Student: The target is an acylphosphatase from Braconidae: MQNNIGLDFEVFGRVQGVFFRKYTQKKAEELFIKGWCMNTKEGSVVGRLEGDKQKIEEMKEWLRVTGSPQSSIVDVKFKNEQIIDKINYPNFAIKK

The starting design is a 68-residue minibinder: SLLEEVERRFKEEFAARLRAEGYTEAEAQRVVAVQFRYKRPDLRRAARQGGRAGAQRYIDEVVEALVY

Folding the sequences together gives this model.
Amino acid sequence: MQNNIGLDFEVFGRVQGVFFRKYTQKKAEELFIKGWCMNTKEGSVVGRLEGDKQKIEEMKEWLRVTGSPQSSIVDVKFKNEQIIDKINYPNFAIKK
Amino acid sequence: SLLEEVERRFKEEFAARLRAEGYTEAEAQRVVAVQFRYKRPDLRRAARQGGRAGAQRYIDEVVEALVY
């Protein structure tokens, strides 16, 4: 049984003006995760992740603990996590 | 003081970049408030190590990173 997972995230902290989205995209590509991320007008970074269950868990840990080199992550919220039948994005995109 | 000057400049340039991205003044100020709090220690360190020029280099890097 294939275990593709989809979920939404929001990362709080020192996460804008530190290339967070660029490094998030790079990490997602390394893990074959599709979706998107963007800066919010409240100072956080939000996005969507879709991929293999194990790779999604690695990505969640990276978003919780690592982030970009200059970031400092205060909190991460994950929402709407569920098994999905197919991946709904062709790549991992940075939205403006 | 130097520190007050560079902090004002950080906020001005950060907000200006956000407005160039289409943020309203109110939206830009909210993001600046959040991100300045987290970046103030680094900005002050850059100023102590390299003076006004050091702080400006840090500001330029932060503003560039808002694009990427």

What is the site like?

Tutor: It includes the target's Gly13 and Arg14 on a strand, the loop from Val15 to Phe19, and the helical Arg21 and Lys22, along with Asn39 through Gly43, Val74, Ile94 and Lys96. All structures and outcomes here are computed predictions, untested by experiment.

Student: What does D42A+Q49R do to the binder?

Tutor: Both edits are in helix 2, with no earlier contacts to describe because the starting design has no reliable placement. Predicted affinity increases, and this candidate becomes the parent, the design that further edits build on. Ala42 grazes the target's Arg14 and Arg49 has no lasting partner, so their contacts don't explain the gain.

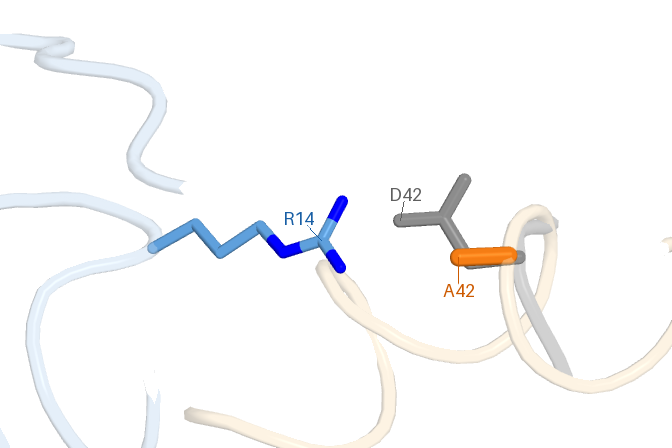
D42A beside target Arg14, with the old side chain gray, the new one orange and target residues blue. Throughout, dashed lines are the polar contacts of just the one model drawn; the text goes by what most predictions agree on, which may be fewer bonds.

Student: What about E61M+V62Q+L66S, in helix 3?

Tutor: Glu61 and Val62 brush the target's Phe19 and Gly17, respectively. Leu66 rests against target Gln16 and Gly17, and its backbone hydrogen-bonds to Arg21 and Asn39. Predicted affinity decreases sharply, leaving no dependable pose. Making two hydrophobic residues polar may undermine the helix's packing.

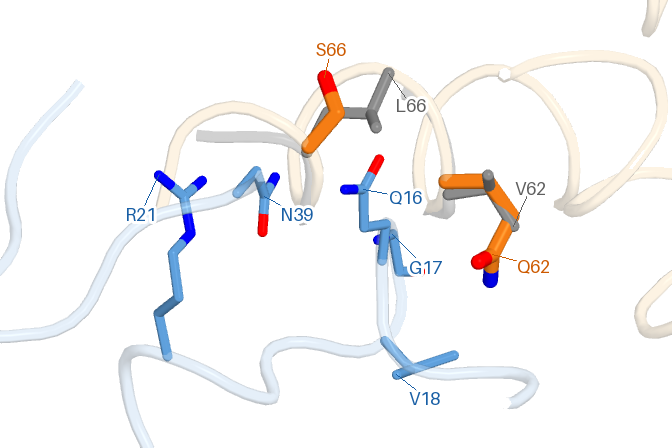
L66S and V62Q near target Gln16, Gly17, Arg21 and Asn39.

Student: How does L66V+Y68D fare?

Tutor: Leu66 covers the target's Gln16 and Gly17, while the binder's terminal Tyr68 lies against target Phe19 and bonds backbone to backbone with Arg21 and Lys22. The modelled interaction gets much weaker, with no clear placement. Valine is shorter and aspartate has no ring, so both may sacrifice nonpolar contact.

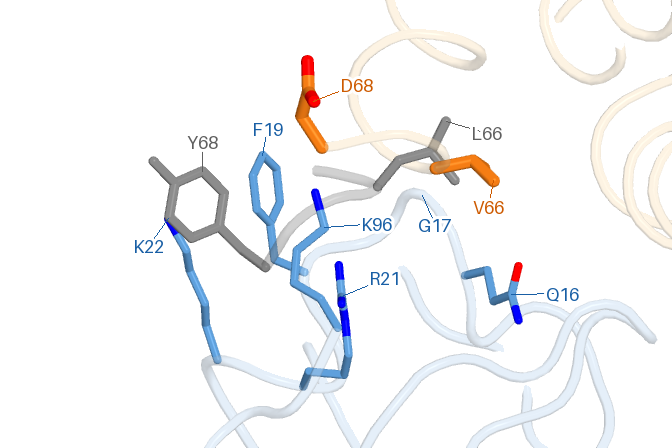
L66V+Y68D with target Gln16, Gly17, Phe19, Arg21 and Lys22.

Student: And E27N+A42L+V62A?

Tutor: Glu27, in helix 2, leans on the target's Lys41 and forms a salt bridge with it. Ala42 and Val62 only skim target Arg14 and Gly17. These edits are expected to hurt badly, and the pose becomes uncertain. Losing the charge pair is a plausible cause, though either size change could contribute.

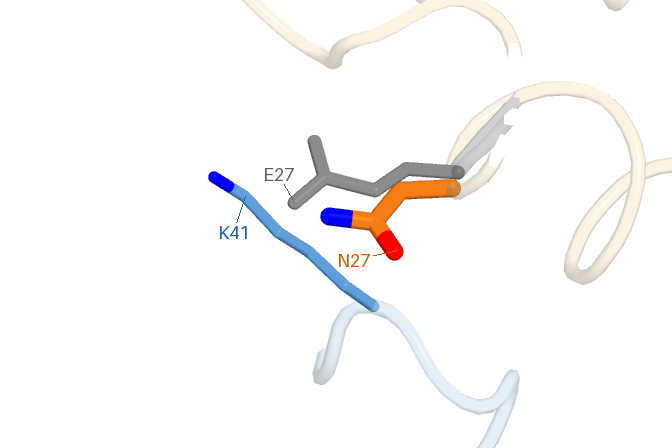
E27N near target Lys41, overlaid on the parent's pose.

Student: What happens with Y38R+A65G?

Tutor: Tyr38, in helix 2, sits against the target's Gly13, Arg14 and Val74, and Ala65, in helix 3, against its Gly17, Val18 and Phe19. Predicted affinity decreases steeply, and no convincing arrangement emerges. Arginine may be repelled by target Arg14, while glycine removes a methyl group and may loosen the helix.

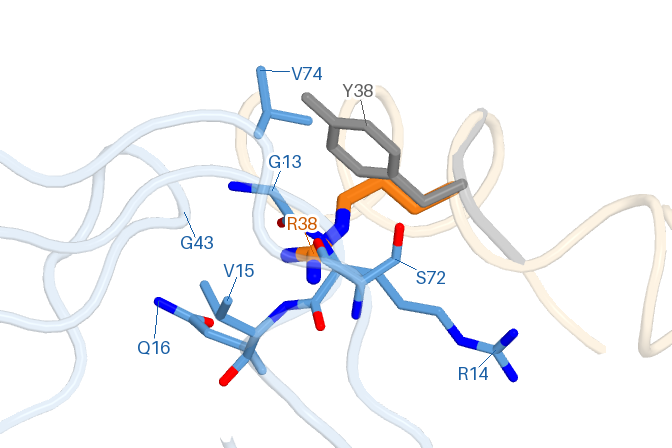
Y38R overlaid on the parent's pose, near target Gly13, Arg14 and Val74.

Student: What does Q35E+Y68L change?

Tutor: Gln35, in helix 2, hydrogen-bonds to the target backbone at Gly13 and Gly43 and touches Gln16. Tyr68 meets target Phe19, Arg21 and Lys22. The modelled interaction gets far weaker, without a trustworthy pose. Glutamate lacks glutamine's ability to donate hydrogen bonds to backbone carbonyls, which may matter, as may the missing ring.

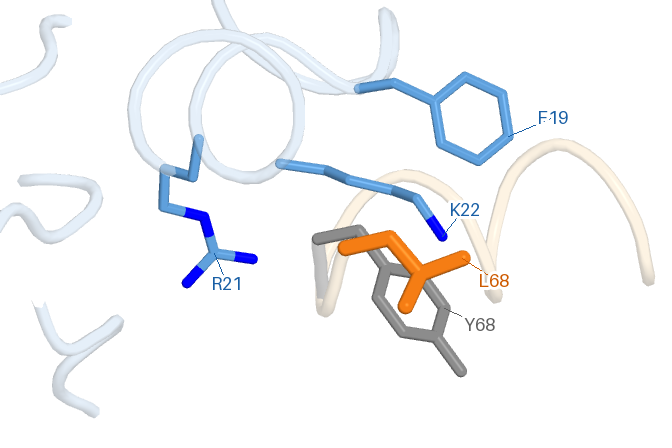
Y68L beside target Phe19, Arg21 and Lys22.

Student: How about G22S+E27A?

Tutor: Gly22, in the loop after helix 1, grazes the target's Lys41, the salt-bridge partner of Glu27. This pair is expected to hurt greatly, and the binder has no settled position. The lost charge is again a suspect, although the loop may also need glycine's flexibility.

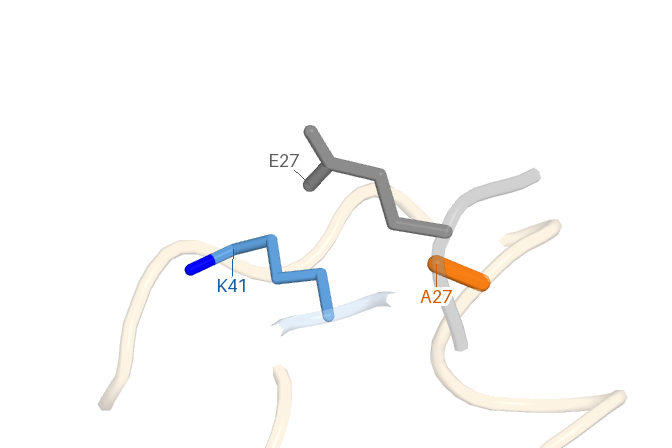
E27A beside target Lys41.

Student: And Y23F+Y68D?

Tutor: The binder's loop residue Tyr23 rests on target Lys41, and Tyr68 on target Phe19. Predicted affinity decreases greatly, and new contacts can't be assigned. Both candidates containing Y68D have now fared poorly, suggesting the ring matters, but removing the hydroxyl at position 23 may also cost something.

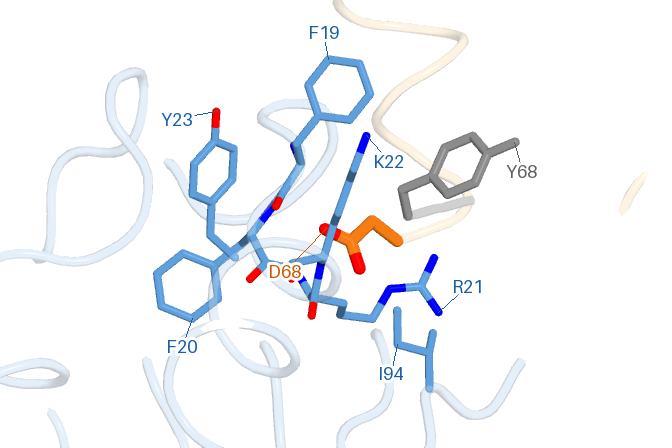
Y68D overlaid on the parent's pose, near target Phe19, Arg21 and Lys22.

Student: What comes of E27Q+Y38K?

Tutor: Glu27 pairs with the target's Lys41, and Tyr38 covers its Gly13, Arg14 and Val74. The modelled interaction gets much weaker, and the pose is unresolved. Removing a negative charge while adding a positive one probably suits this basic surface poorly.

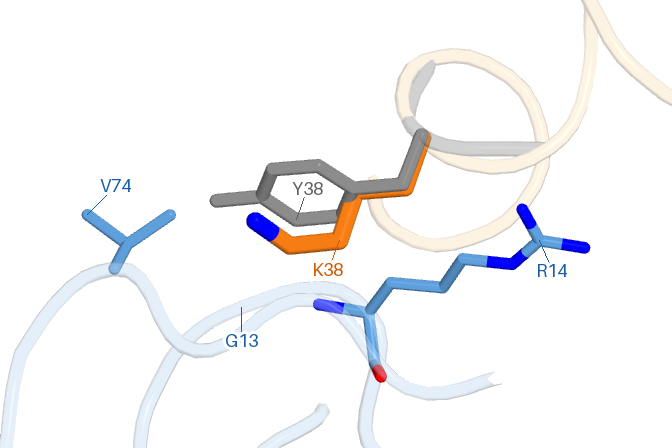
Y38K near target Gly13, Arg14 and Val74, overlaid on the parent's pose.

Student: What about E21Y+L66I+V67E?

Tutor: Glu21, in helix 1, just reaches the target's Lys96. Leu66 lies on target Gln16 and Gly17, and both it and Val67 offer backbone hydrogen bonds to target Arg21. The set is expected to hurt severely, with no reliable placement. Changing adjacent residues may disturb the end of helix 3, but no single edit can be blamed.

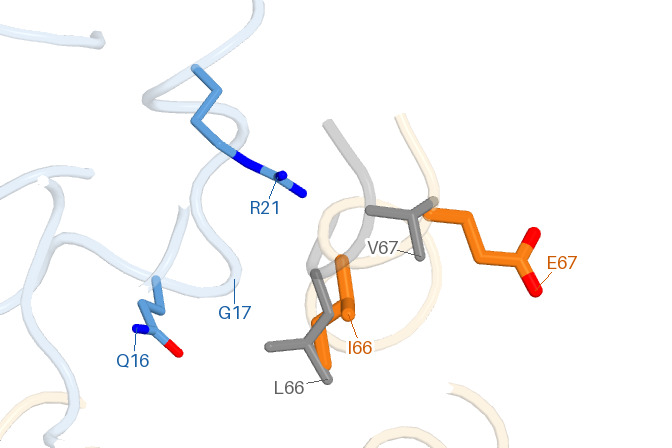
L66I and V67E overlaid on the parent's pose, with target Gln16, Gly17 and Arg21.

Student: How does E21D+Y38F do?

Tutor: Glu21 has only that glancing contact with target Lys96, whereas Tyr38 nestles against target Gly13, Arg14 and Val74. Predicted affinity decreases sharply, and the pose is in doubt. Phenylalanine keeps the ring, so the hydroxyl may matter, but the contacts don't show why, and E21D could be responsible.

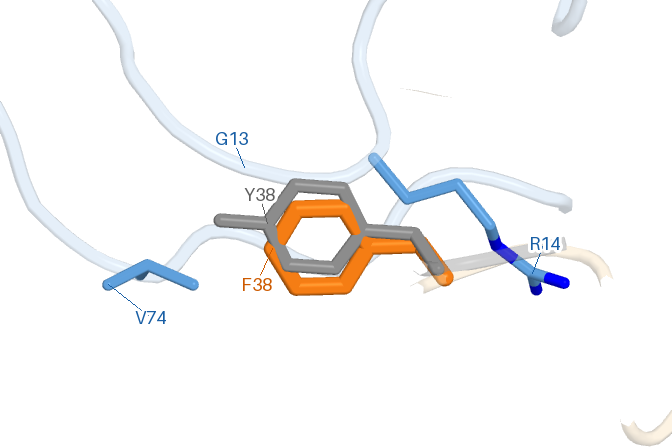
Y38F with target Gly13, Arg14 and Val74.

Student: And K39M+V67G?

Tutor: Lys39, in helix 2, touches the target's Arg14 and Gly17 and hydrogen-bonds to its Gln16 backbone, holding a positive charge near that arginine. Val67's backbone bonds to target Arg21. Predicted affinity is about unchanged, so the parent stays. Met39 keeps the packing without the repulsion or the hydrogen bond, Gly67 only brushes Arg21, and Leu66 loses its bond to target Asn39. Gains and losses may cancel.

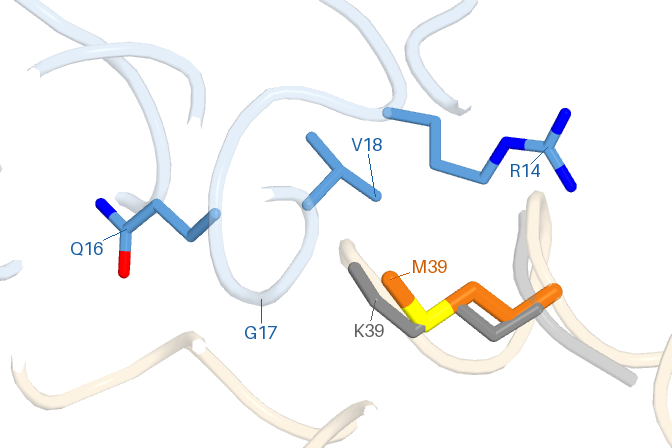
K39M beside target Arg14, Gln16, Gly17 and Val18.

Student: What does A65L+L66M do?

Tutor: Ala65 and Leu66 together lie along the target loop from Gln16 to Phe19. The modelled interaction gets far weaker, leaving no credible pose. Leucine may be too bulky at position 65, where glycine may be too small, though neither edit appears alone.

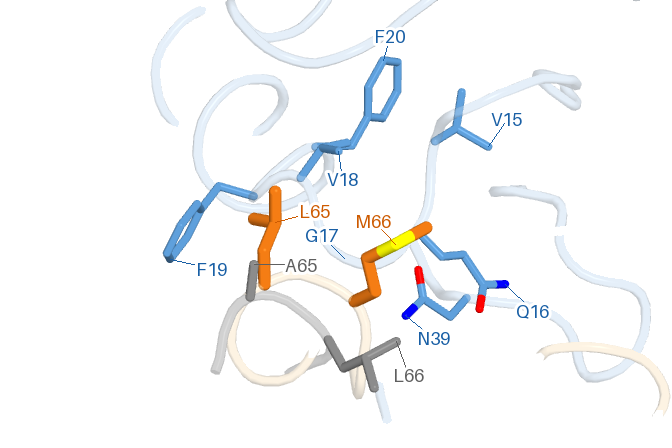
A65L+L66M overlaid on the parent's pose, along target Gln16 to Phe19.

Student: How about K39H+L66I?

Tutor: Lys39 contacts the target's Arg14, Gln16 and Gly17, and Leu66 its Gln16, Gly17, Arg21 and Asn39. Predicted affinity increases greatly, making this the parent. His39 keeps the Arg14 packing and the bond to the Gln16 backbone. Ile66 keeps both backbone bonds but not leucine's packing. Elsewhere, binder Phe14 meets target Gln16, Val34 meets target Gly43, and Arg30 bonds to the target's Lys41 backbone, while Tyr58 loses a hydrogen bond to target Arg14. Mostly neutral histidine may ease repulsion while keeping the bond methionine can't make, but either edit could drive the gain.

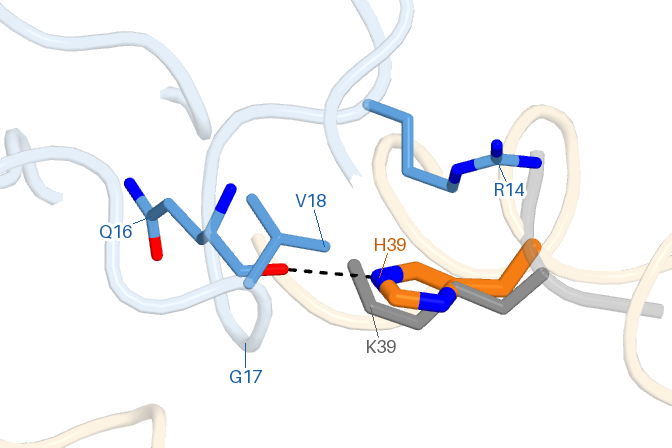
K39H beside target Arg14, Gln16, Gly17 and Val18.

Student: What happens with K11R+A26E?

Tutor: Neither Lys11 in helix 1 nor Ala26 in helix 2 touches the target consistently. The modelled interaction stays about as strong, and the parent is kept. The replacements find no steady partners either, which probably explains it.

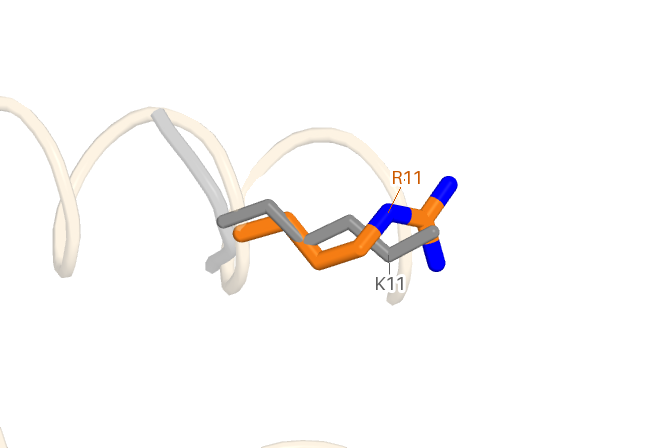
K11R, with no target residue close enough to draw.

Student: And R30H+Y38S+E61L?

Tutor: Arg30, in helix 2, bonds to the target's Lys41 backbone and forms a salt bridge with its Glu42. Tyr38 covers target Gly13, Arg14 and Val74, with a backbone bond to Arg14, and Glu61 skims target Phe19. Predicted affinity decreases steeply. His30 merely rests against Glu42, Ser38 keeps only the Arg14 contacts, and Leu61 still skims Phe19. Binder Val34 also leaves target Gly43. The lost polar bonds and aromatic packing probably share the blame.

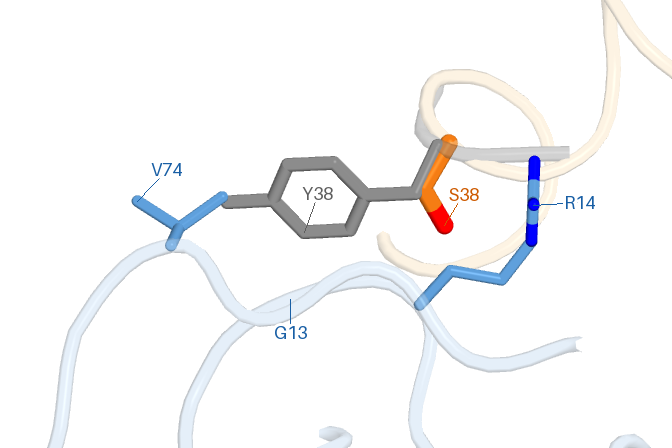
Y38S with target Gly13, Arg14 and Val74.

Student: What about Q35Y+V62Y+Y68E?

Tutor: In this parent, Gln35 hydrogen-bonds to the target backbone at Gly13, Val15, Gln16 and Gly43. Val62 sits on target Gly17, and Tyr68 meets target Phe19, Arg21 and Lys22. These edits are expected to hurt badly, and no clear pose survives. The new tyrosines may crowd the target loop and displace glutamine's bonds, while glutamate gives up the terminal ring.

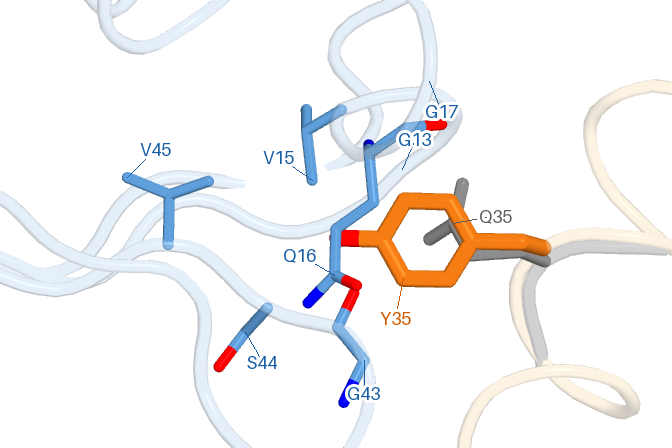
Q35Y overlaid on the parent's pose, among target Gly13, Val15, Gln16 and Gly43.

Student: How does L3Y+E7D+V67G fare?

Tutor: Leu3 and Glu7, in helix 1, have no lasting target contact, and Val67's backbone bonds to target Arg21. The modelled interaction gets stronger, and all three edits are kept. Tyr3 and Asp7 remain off the interface, while Gly67's backbone bonds to target Lys96. Tyr68 gains a backbone bond to target Arg21 but loses the one to Lys22, and Ile66 loses its bond to target Asn39. Glycine may let the chain end resettle, but it brings no net gain alongside K39M, so context or the helix 1 edits may matter.

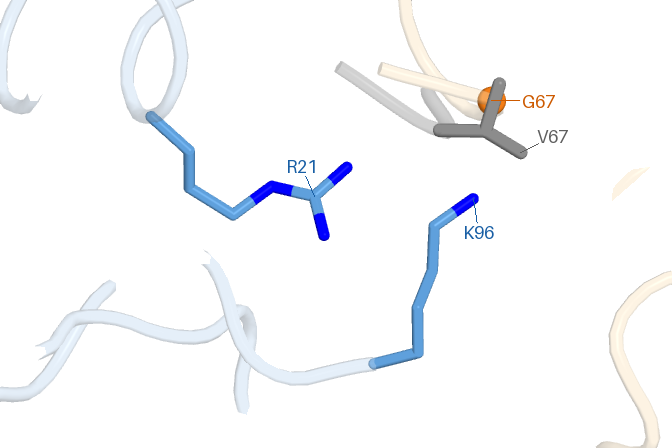
V67G near target Arg21 and Lys96.

Student: Which design is best overall?

Tutor: The one carrying L3Y+E7D+K39H+D42A+Q49R+L66I+V67G, whose predicted affinity is far above that of the start: SLYEEVDRRFKEEFAARLRAEGYTEAEAQRVVAVQFRYHRPALRRAARRGGRAGAQRYIDEVVEAIGY

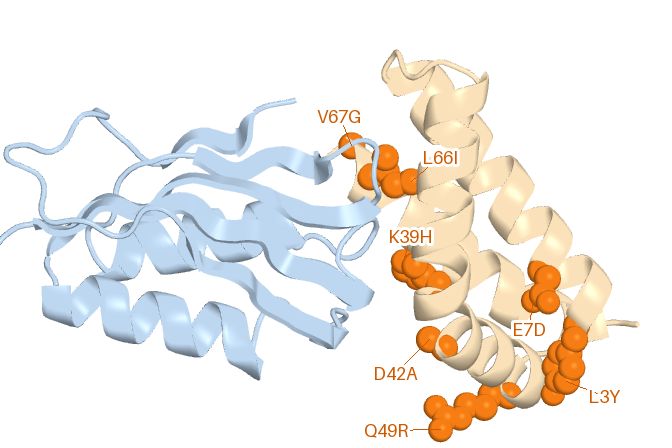
The final complex, with the target pale blue, the binder pale orange and side chains that differ from the start as orange spheres.

Student: So what does this target want from a binder?

Tutor: The predictions favor hydrogen bonds to its exposed backbone, surrounded by close packing. On binder helix 2, that means the amide of Gln35 reaching the target backbone, Tyr38 covering target Gly13, Arg14 and Val74, and a mostly neutral hydrogen-bonding residue like His39 beside Arg14. An acidic Glu27 pairs with target Lys41, with binder Tyr23 and Val31 packed around it.

At the binder's other end, they favor a small Ala65 against the target loop, backbone bonds from Ile66 and Gly67 to target Arg21 and Lys96, and an aromatic Tyr68 on target Phe19. They disfavor neutralizing Glu27, replacing Gln35, Tyr38 or Tyr68, resizing Ala65, or adding positive charge at position 38. Because every candidate combines edits, each of these preferences remains an inference.